Client: The target is tellurite resistance protein TerB, possibly one domain of it, with this sequence: MFKFFKKKTAAAKVTLHKVENRDLMEAIVAGAILIAYADGDCSPEELLKLQDIIESNDNLKHFGSEIGTTIDKYSAMYESGKRIAKMKLMKELADVSADEEQKIEAFIIAIEIADADGEIDEQELAVLKEIGKQFGLNPDSYI
The binder is a nanobody, numbered straight along its chain, and it starts as: DVQLVESGGGLVQPGGSLRLSCAASESIVSTNSMAWYRQGPGEQRELVAVIFIAGGTLYADSVKGRFTISRDNAKNMVYLLMSNLRPEDTAVYYCNRLFRRPWGQGTQVTVSS

Computed backbone of the complex, before any changes:
């Protein structure tokens, strides 16, 4: 599938910092969940794998148990109503309290999480581009 | 600290049934999503069943139609009713709030042919 952003891209040149803002961590997790549900469903196996990937991420792992709580919250929303969940999570991304540099770093971290979960297909790539736009970014600059 | 104690495991023949129980030390079952996990010999951890706060459920494909998660909020209990058991269901089963760590001791289920 598509691995472009792991190679010689603008994303590869960005220095990532530990996420210090809880809203930003929740936004990154929301983005990862949006991608995981891109085809409409996410199995328990996929959710558990996603938890492991996020908890291992050097920029996020210091949040500890808050990561699992956040994944629970967002996956529960999807299991209650997929279209409503997508709309609410996209709005949370648009409303995140962060400066431009923080949003760029968050977007790159979300890309890294999605790529670590496996190859990104076209549905997932489309969702990733929507996420970039919610952050007020030109997604073609980072994908 | 919340303590979760799993029980009800044992040795069972293929096609048999077991009901696993999970007792919580505090009133957490009604205010959290609850889950059963398992880990077989030499295998990775698997999320088997979830019951969300609002009552929705989610199952691993390998157990759909055979396992049922339920809870009793008044007793702070979570259950896993397992039917039509197979050798590949052999594992230690763990109960917890969804996505929380660490896990307890678990309860061993062995399905022998």
């Amino acid at each position: 599938m598509f691995k472009f952003f792991k190679k010689k891209t603008a994303a590869a040149k960005v220095t990532l910092h530990k996420v210090e803002n809880r809203d930003l961590m929740e936004a990154i997790v929301a983005g990862a969940i949006l991608i995981a549900y891109a085809d409409g469903d996410c199995s328990p196996e996929e959710l558990l794998k996603l938890q492991d990937i996020i908890e291992s991420n050097d920029n996020l792992k210091h949040f500890g148990s808050e990561i699992g709580t956040t994944i629970d919250k967002y996956s529960a929303m999807y299991e209650s109503g997929k279209r409503i969940a997508k709309m609410k999570l996209m709005k949370e991304l648009a409303d995140v309290s962060a400066d431009e540099e923080q949003k760029i770093e968050a977007f790159i971290i979300a890309i890294e999480i999605a790529d670590a979960d496996g190859e990104i297909d076209e549905q997932e790539l489309a969702v990733l581009k929507e996420i970039g736009k919610q952050f007020g970014l030109n997604p073609d600059s980072y994908i | 600290d919340v303590q979760l104690v799993e029980s009800g495991g044992g040795l069972v023949q293929p096609g048999g049934s077991l009901r696993l129980s999970c007792a919580a030390s505090e009133s957490i079952v009604s205010t959290n999503s609850m889950a059963w996990y398992r880990q077989g010999p030499g295998e990775q951890r698997e999320l088997v069943a979830v019951i969300f706060i609002a009552g929705g459920t989610l199952y691993a494909d390998s157990v759909k139609g055979r396992f049922t998660i339920s809870r009793d909020n008044a007793k702070n209990m979570v259950y896993l009713l397992m039917s039509n058991l197979r050798p590949e269901d052999t594992a230690v089963y763990y109960c917890n709030r969804l996505f929380r760590r660490p896990w307890g001791q678990g309860t061993q289920v062995t399905v022998s042919s």
Where does it sit?

Consultant: On a mostly helical surface that mixes greasy residues (Leu47, Leu48, Ile71, Ala76) with acidic ones (Asp72, Glu55, Glu79). The target's Asp41 and Cys42 lie in a loop at its edge. The binder's third loop (CDR3) covers the center: Phe99 packs against Leu47, Gln51, Gly68, Ile71 and Asp72, Leu98 touches Asp72, and Arg101 forms salt bridges with Asp52 and Glu55. From CDR2, Phe52 and Leu58 reach Glu79, and Ser33 in CDR1 hydrogen-bonds to Asp72. Nothing here is measured at the bench; structures and binding outcomes alike are computed.

Client: The first design changes four neighbors in CDR3: Leu98 to Tyr, Phe99 to Tyr, Arg100 to Tyr and Arg101 to Lys. Should I expect predicted binding to stay intact, or change?

Consultant: Change, and much for the worse by prediction, so the starting design remains the current lead. Leu98 and Phe99 supply greasy contact at the center, while Arg101 pairs with acids. The model finds no trustworthy placement for the variant, so there are no new contacts to read. Three added tyrosines may be too bulky and polar here, but the four changes can't be separated.

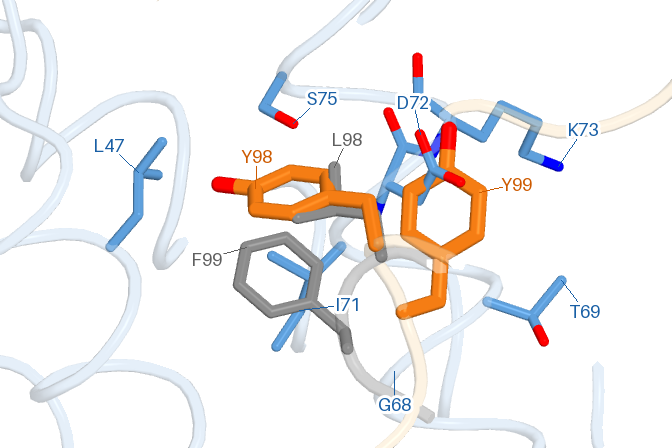
Leu98 to Tyr and Phe99 to Tyr, old side chains gray and new ones orange, laid onto the earlier pose near the target's Leu47, Gly68, Thr69, Ile71, Asp72, Lys73 and Ser75 in blue. These views use one predicted model apiece and draw its polar contacts as dashes; the text goes by what most predictions agree on, which may be fewer bonds.

Client: Next, a single CDR2 change, Ala54 to Val. Is the variant a weaker or stronger predicted partner?

Consultant: Stronger, it appears, and it becomes the current lead. Ala54 has no lasting contact with the target. Val54 comes lightly against the target's Ala76 and Ser80, and its larger greasy side chain probably covers a little more surface.

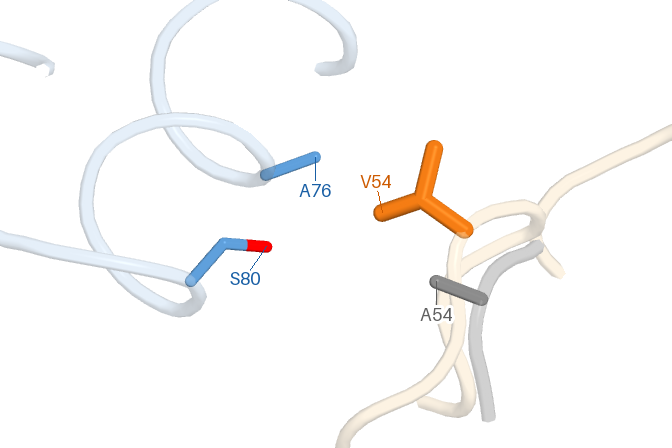
Ala54 to Val beside the target's Ala76 and Ser80.

Client: On that lead, the next design changes Gly56 to Thr and Leu58 to Lys in CDR2, plus Phe99 to Leu and Arg100 to Gln in CDR3. Is the predicted effect on affinity positive, negative or null?

Consultant: Positive, so all four are carried forward with Val54. Leu58 only packs on Pro44. Lys58 keeps that contact and adds salt bridges to Asp41 and Glu79, plus a hydrogen bond to the backbone of Cys42. Leu99 holds most of the central patch and its backbone hydrogen bond to Gln51, Gln100 keeps Arg100's hydrogen bond to Thr69, and Thr56 grazes Glu79. A positive charge among acids is a likely contributor, though the design doesn't isolate it.

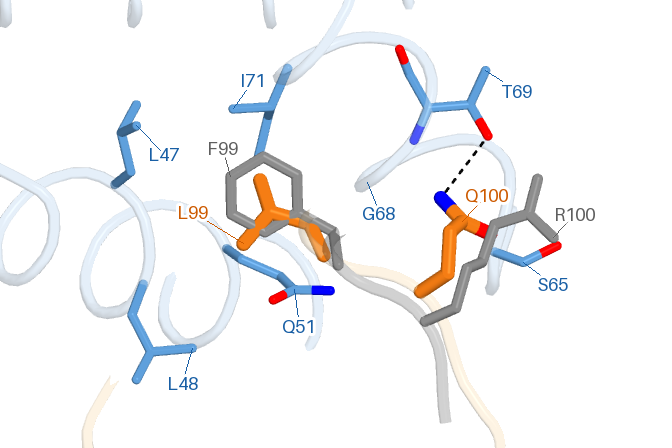
Phe99 to Leu and Arg100 to Gln near the target's Leu47, Leu48, Gln51, Ser65, Gly68, Thr69 and Ile71.

Client: Now Phe52 to Trp, Thr56 to Asn and Tyr59 to Asn in CDR2, with Leu98 to Ile in CDR3. Would this variant outcompete the current lead?

Consultant: No, the prediction is that it would lose, so the lead stays. Yet the contacts look healthy: Trp52 keeps Phe52's packing and adds a hydrogen bond to Ser75, Asn56 hydrogen-bonds to Glu79, and Ile98 still touches Asp72. Asn59 is as marginal against Pro44 as Tyr59. Lys58 does lose its packing on Glu79, but the contacts don't clearly explain the drop.

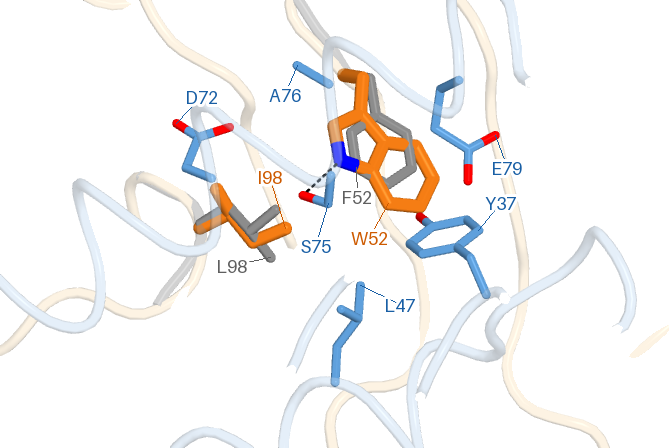
Phe52 to Trp and Leu98 to Ile near the target's Tyr37, Leu47, Asp72, Ser75, Ala76 and Glu79.

Client: Take Leu99 to Tyr alone, at the center of CDR3. If it were made, would predicted binding suffer?

Consultant: Yes, severely, and the lead is unchanged. Tyr99 keeps the backbone hydrogen bond to Gln51 and still packs on Gln51, Gly68 and Ile71, trading Leu48 for Leu47 and Asp72. Around it, Phe52 loses Ser75 and Leu98 loses Asp72, while Arg101 gains a salt bridge with Asp52. Perhaps tyrosine's polar hydroxyl suits this greasy patch poorly.

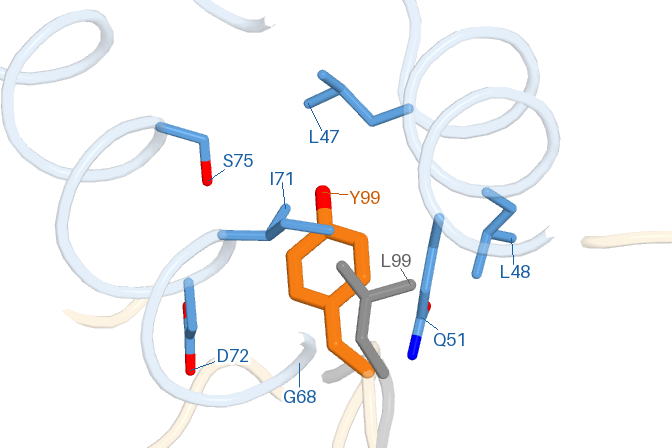
Leu99 to Tyr near the target's Leu47, Leu48, Gln51, Gly68, Ile71, Asp72 and Ser75.

Client: Another group: Lys58 to Trp in CDR2, with Leu98 to Gln, Leu99 to Ala and Gln100 to Leu in CDR3. Does predicted binding survive intact?

Consultant: No, it weakens greatly, and the lead holds. The model can't place this variant with confidence. At stake are Lys58's salt bridges to Asp41 and Glu79, the packing of Leu98 and Leu99, and Gln100's hydrogen bond to Thr69. Trp58 gives up a charge that suits those acids, a plausible cost, but no single change can be blamed.

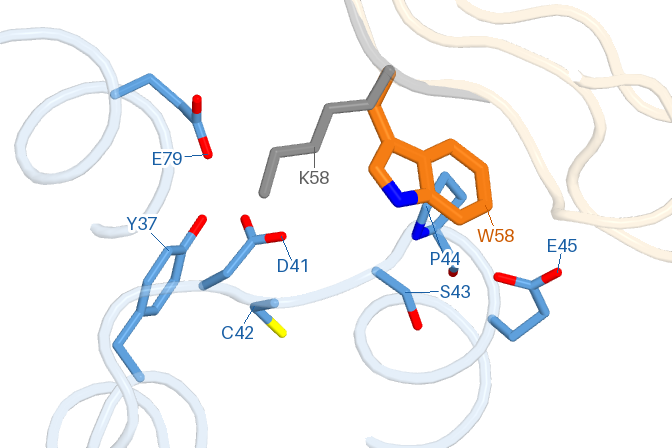
Lys58 to Trp, laid onto the earlier pose near the target's Tyr37, Asp41, Cys42, Ser43, Pro44, Glu45 and Glu79.

Client: Next, Ile53 to Glu, Lys58 to Gln and Tyr59 to Leu in CDR2, with Leu99 to Val in CDR3. Should I expect predicted binding to hold or change?

Consultant: Change, far for the worse; the lead stays. Again there is no reliable pose. Ile53 and Tyr59 make only marginal contact, with Ala76 and Pro44, whereas Lys58 and Leu99 are heavily engaged. Replacing Lys58 with neutral Gln while adding an acidic Glu53 probably suits an acidic surface badly, though the group leaves this unproven.

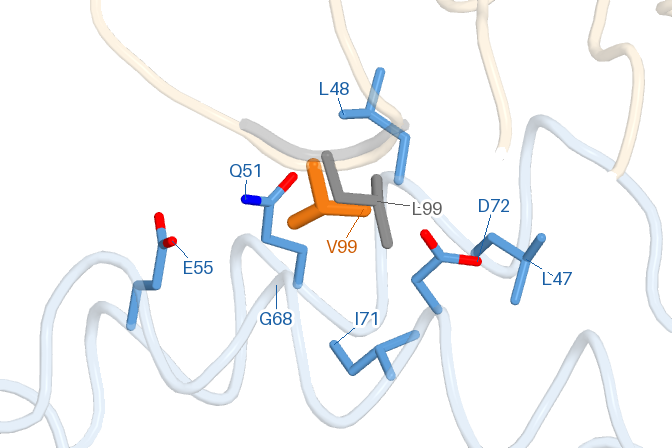
Leu99 to Val, laid onto the earlier pose near the target's Leu47, Leu48, Gln51, Glu55, Gly68, Ile71 and Asp72.

Client: Phe52 to Tyr, alone in CDR2. Is it a weaker or stronger predicted partner?

Consultant: Apparently neither, and the lead is kept. Phe52 packs on Leu47, Ser75, Ala76 and Glu79. Tyr52 gives up Leu47 but gains a hydrogen bond to Ser75, and Thr56 now packs on Glu79. The ring remains, and the gains and losses may roughly cancel.

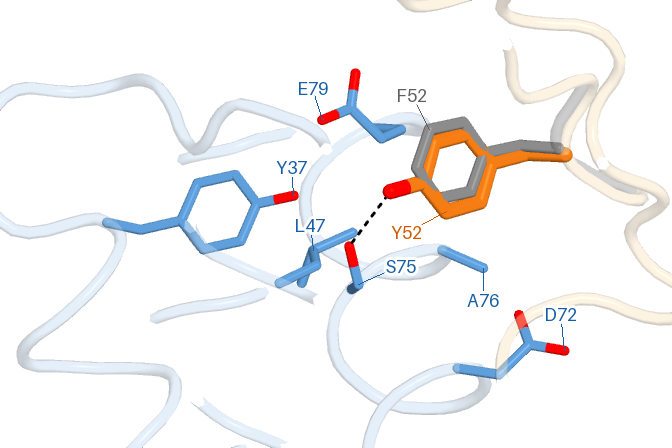
Phe52 to Tyr near the target's Tyr37, Leu47, Asp72, Ser75, Ala76 and Glu79.

Client: Then Ser33 to His in CDR1, Val54 to Gly in CDR2, and Leu98 to Val and Arg101 to Tyr in CDR3. Is the predicted effect on affinity positive, negative or null?

Consultant: Negative, and large; the lead stands. No dependable pose emerges. The lead has Ser33 hydrogen-bonded to Asp72, Val54 packed on Glu79, Leu98 on Asp72, and Arg101 in a salt bridge with Glu55. Tyr101 lacks the charge for that last pairing, which may matter, but four changes arrive together.

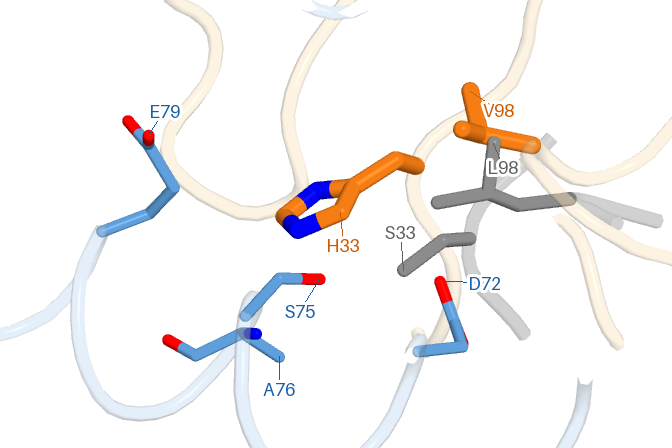
Ser33 to His and Leu98 to Val near the target's Asp72, Ser75, Ala76 and Glu79.

Client: Leu98 to Gln by itself, in CDR3. Would it outcompete the current lead?

Consultant: No, it would be expected to lose by a wide margin, so Leu98 stays. Leu98 packs on Asp72. Gln98 hydrogen-bonds to both Asp72 and Ser75, while Val54 loses its contact with Glu79. On paper that looks like a fair trade, so the likely lesson is that new polar contacts don't repay the loss of a greasy side chain here.

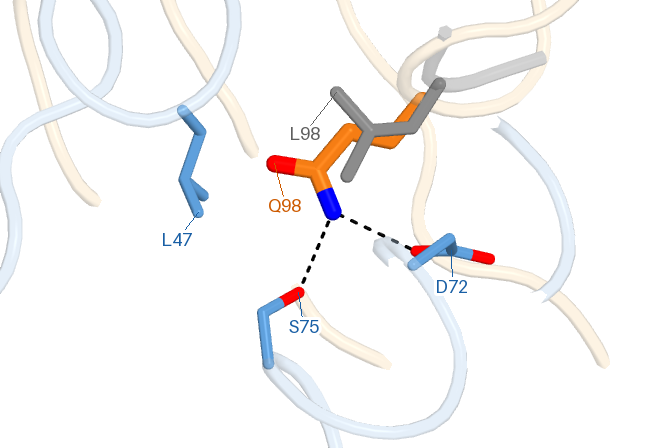
Leu98 to Gln near the target's Leu47, Asp72 and Ser75.

Client: Now Val54 to Pro in CDR2, with Leu98 to Trp, Leu99 to Glu and Arg101 to Gly in CDR3. Would predicted binding suffer?

Consultant: Yes, badly, and the lead is untouched. The model offers no credible placement. The group disturbs Val54's contact with Glu79, both central leucines and Arg101's salt bridge with Glu55. Glu99 puts a negative charge where Leu99 meets Leu48 and Ile71, a likely problem, but not one this design isolates.

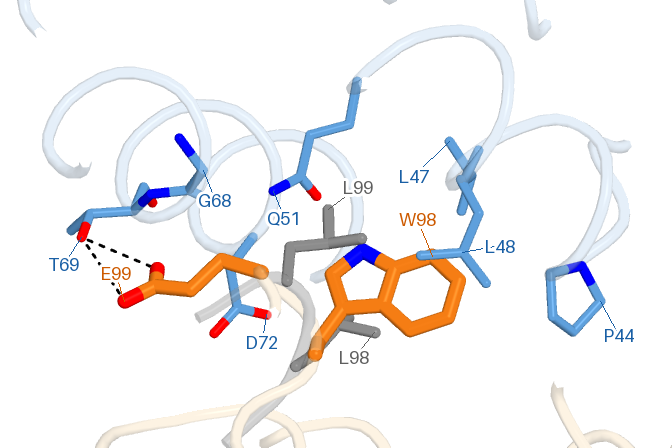
Leu98 to Trp and Leu99 to Glu near the target's Pro44, Leu47, Leu48, Gln51, Gly68, Thr69 and Asp72.

Client: Thr56 to Arg, alone in CDR2. Does predicted binding survive intact?

Consultant: Yes, about level with the lead, which is retained. Thr56 only grazes Glu79; Arg56 packs on it and forms a salt bridge. Lys58 already pairs with that same glutamate, so a second positive charge may add little.

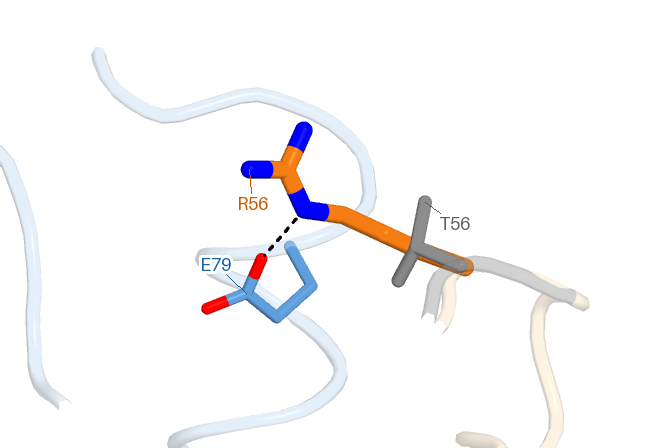
Thr56 to Arg beside the target's Glu79.

Client: Arg101 to Lys, this time alone in CDR3. Should I expect predicted binding to change?

Consultant: No, it should stay essentially intact, with no new lead. Arg101 and Lys101 both form a salt bridge with Glu55. Keeping the positive charge is probably what preserves the contact.

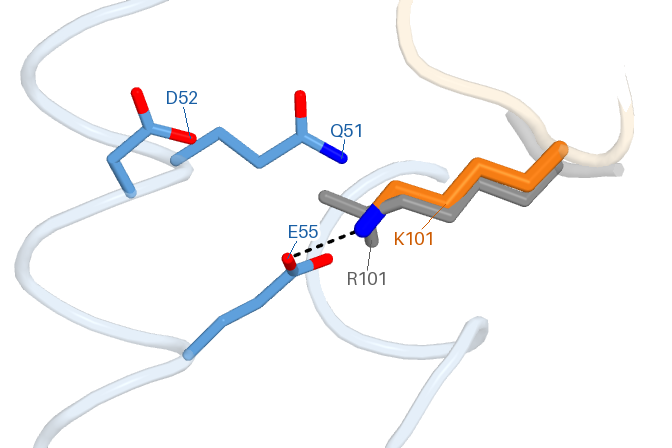
Arg101 to Lys near the target's Gln51, Asp52 and Glu55.

Client: Ser33 to Gly, alone in CDR1. Weaker or stronger, by prediction?

Consultant: Apparently neither; the lead remains. Ser33 hydrogen-bonds to Asp72, and Gly33 does so through its backbone. Gln100 also gains a hydrogen bond to the backbone of Ser65, and Arg101 a salt bridge with Asp52. The serine side chain seems dispensable.

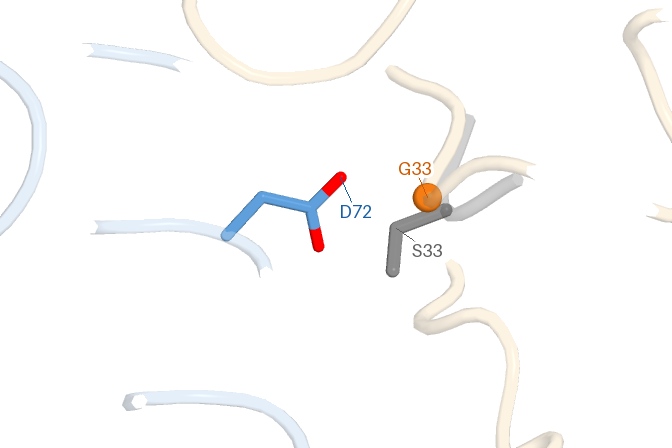
Ser33 to Gly beside the target's Asp72.

Client: Leu99 to Phe alone, restoring the starting residue in CDR3. Is the predicted effect positive, negative or null?

Consultant: Null, or close to it, so Leu99 stays in the lead. Phe99 swaps Leu48 for Leu47 and Asp72 and keeps the backbone hydrogen bond to Gln51. Those are the same contacts Tyr99 makes, which strengthens the suspicion that tyrosine's hydroxyl, not its size, is the trouble.

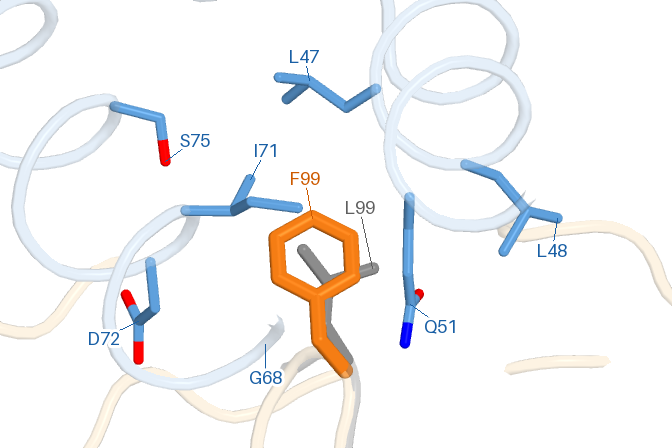
Leu99 to Phe near the target's Leu47, Leu48, Gln51, Gly68, Ile71, Asp72 and Ser75.

Client: Next, Ser33 to Lys in CDR1, Phe52 to Trp and Lys58 to Tyr in CDR2, and Arg101 to Asn in CDR3. Would this outcompete the lead?

Consultant: No, it is predicted to fall far short, and the lead holds. There is no trustworthy pose. Tyr58 and Asn101 remove the positive charges that meet Asp41, Glu79 and Glu55, a plausible cause, though Lys33 and Trp52 change alongside them.

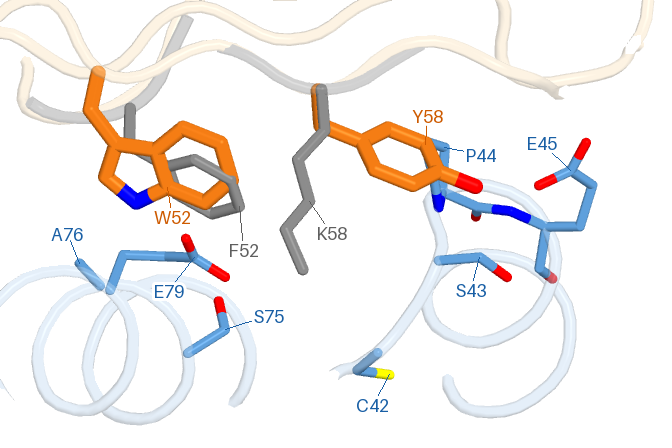
Phe52 to Trp and Lys58 to Tyr, laid onto the earlier pose near the target's Cys42, Ser43, Pro44, Glu45, Ser75, Ala76 and Glu79.

Client: And Ser33 to Tyr in CDR1, Phe52 to Asn in CDR2, and Leu98 to Arg and Arg101 to His in CDR3. Would predicted binding suffer?

Consultant: Yes, heavily, and the lead is unchanged. Once more the model settles on no reliable pose. Asn52 and Arg98 replace two greasy side chains, which pack on Leu47, Ala76 and Asp72 among others, with polar ones. That probably hurts, but the shares of Tyr33 and His101 are unknown.

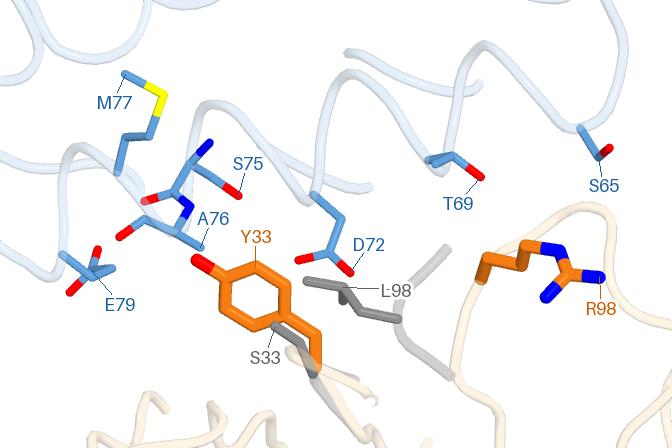
Ser33 to Tyr and Leu98 to Arg, laid onto the earlier pose near the target's Ser65, Thr69, Asp72, Ser75, Ala76, Met77 and Glu79.

Client: Which design leads overall?

Consultant: The one carrying Val54, Thr56, Lys58, Leu99 and Gln100, predicted to bind far better than the start: DVQLVESGGGLVQPGGSLRLSCAASESIVSTNSMAWYRQGPGEQRELVAVIFIVGTTKYADSVKGRFTISRDNAKNMVYLLMSNLRPEDTAVYYCNRLLQRPWGQGTQVTVSS

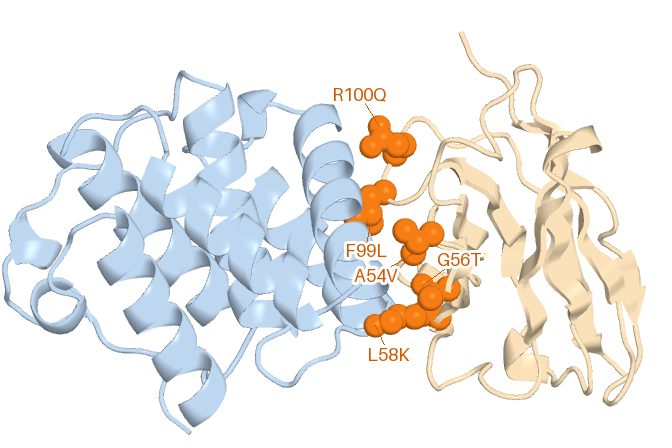
The whole complex, target pale blue and binder pale orange, with side chains that differ from the start as orange spheres.

Client: So what does this target want from a binder?

Consultant: The predictions favor a greasy center ringed by positive charge. Position 98 wants leucine: Gln98 alone costs a great deal, and every other replacement appears only in a losing group. Position 99 accepts Leu or Phe, but not Tyr. Position 52 favors an aromatic ring, with Phe and Tyr level and Trp seen only in losing groups.

At the rim, Lys58 answers Asp41 and Glu79. It arrives in a winning group and every group that removes it fails, which is suggestive rather than proof. Position 101 does equally well with Arg or Lys facing Glu55. Val54 earns a plain gain over Ala. Position 56 is forgiving, with Thr and Arg level, and so is 33, where Ser and Gly both reach Asp72. Gln100 keeps a hydrogen bond to Thr69, its own value untested.

Avoid polar replacements at 98 and tyrosine at 99. Be wary of losing positive charge at 58 or 101, or of adding negative charge, though only grouped changes support that caution. And don't judge by contact lists alone: Gln98 and Tyr99 both look well connected, yet both are predicted to bind far worse.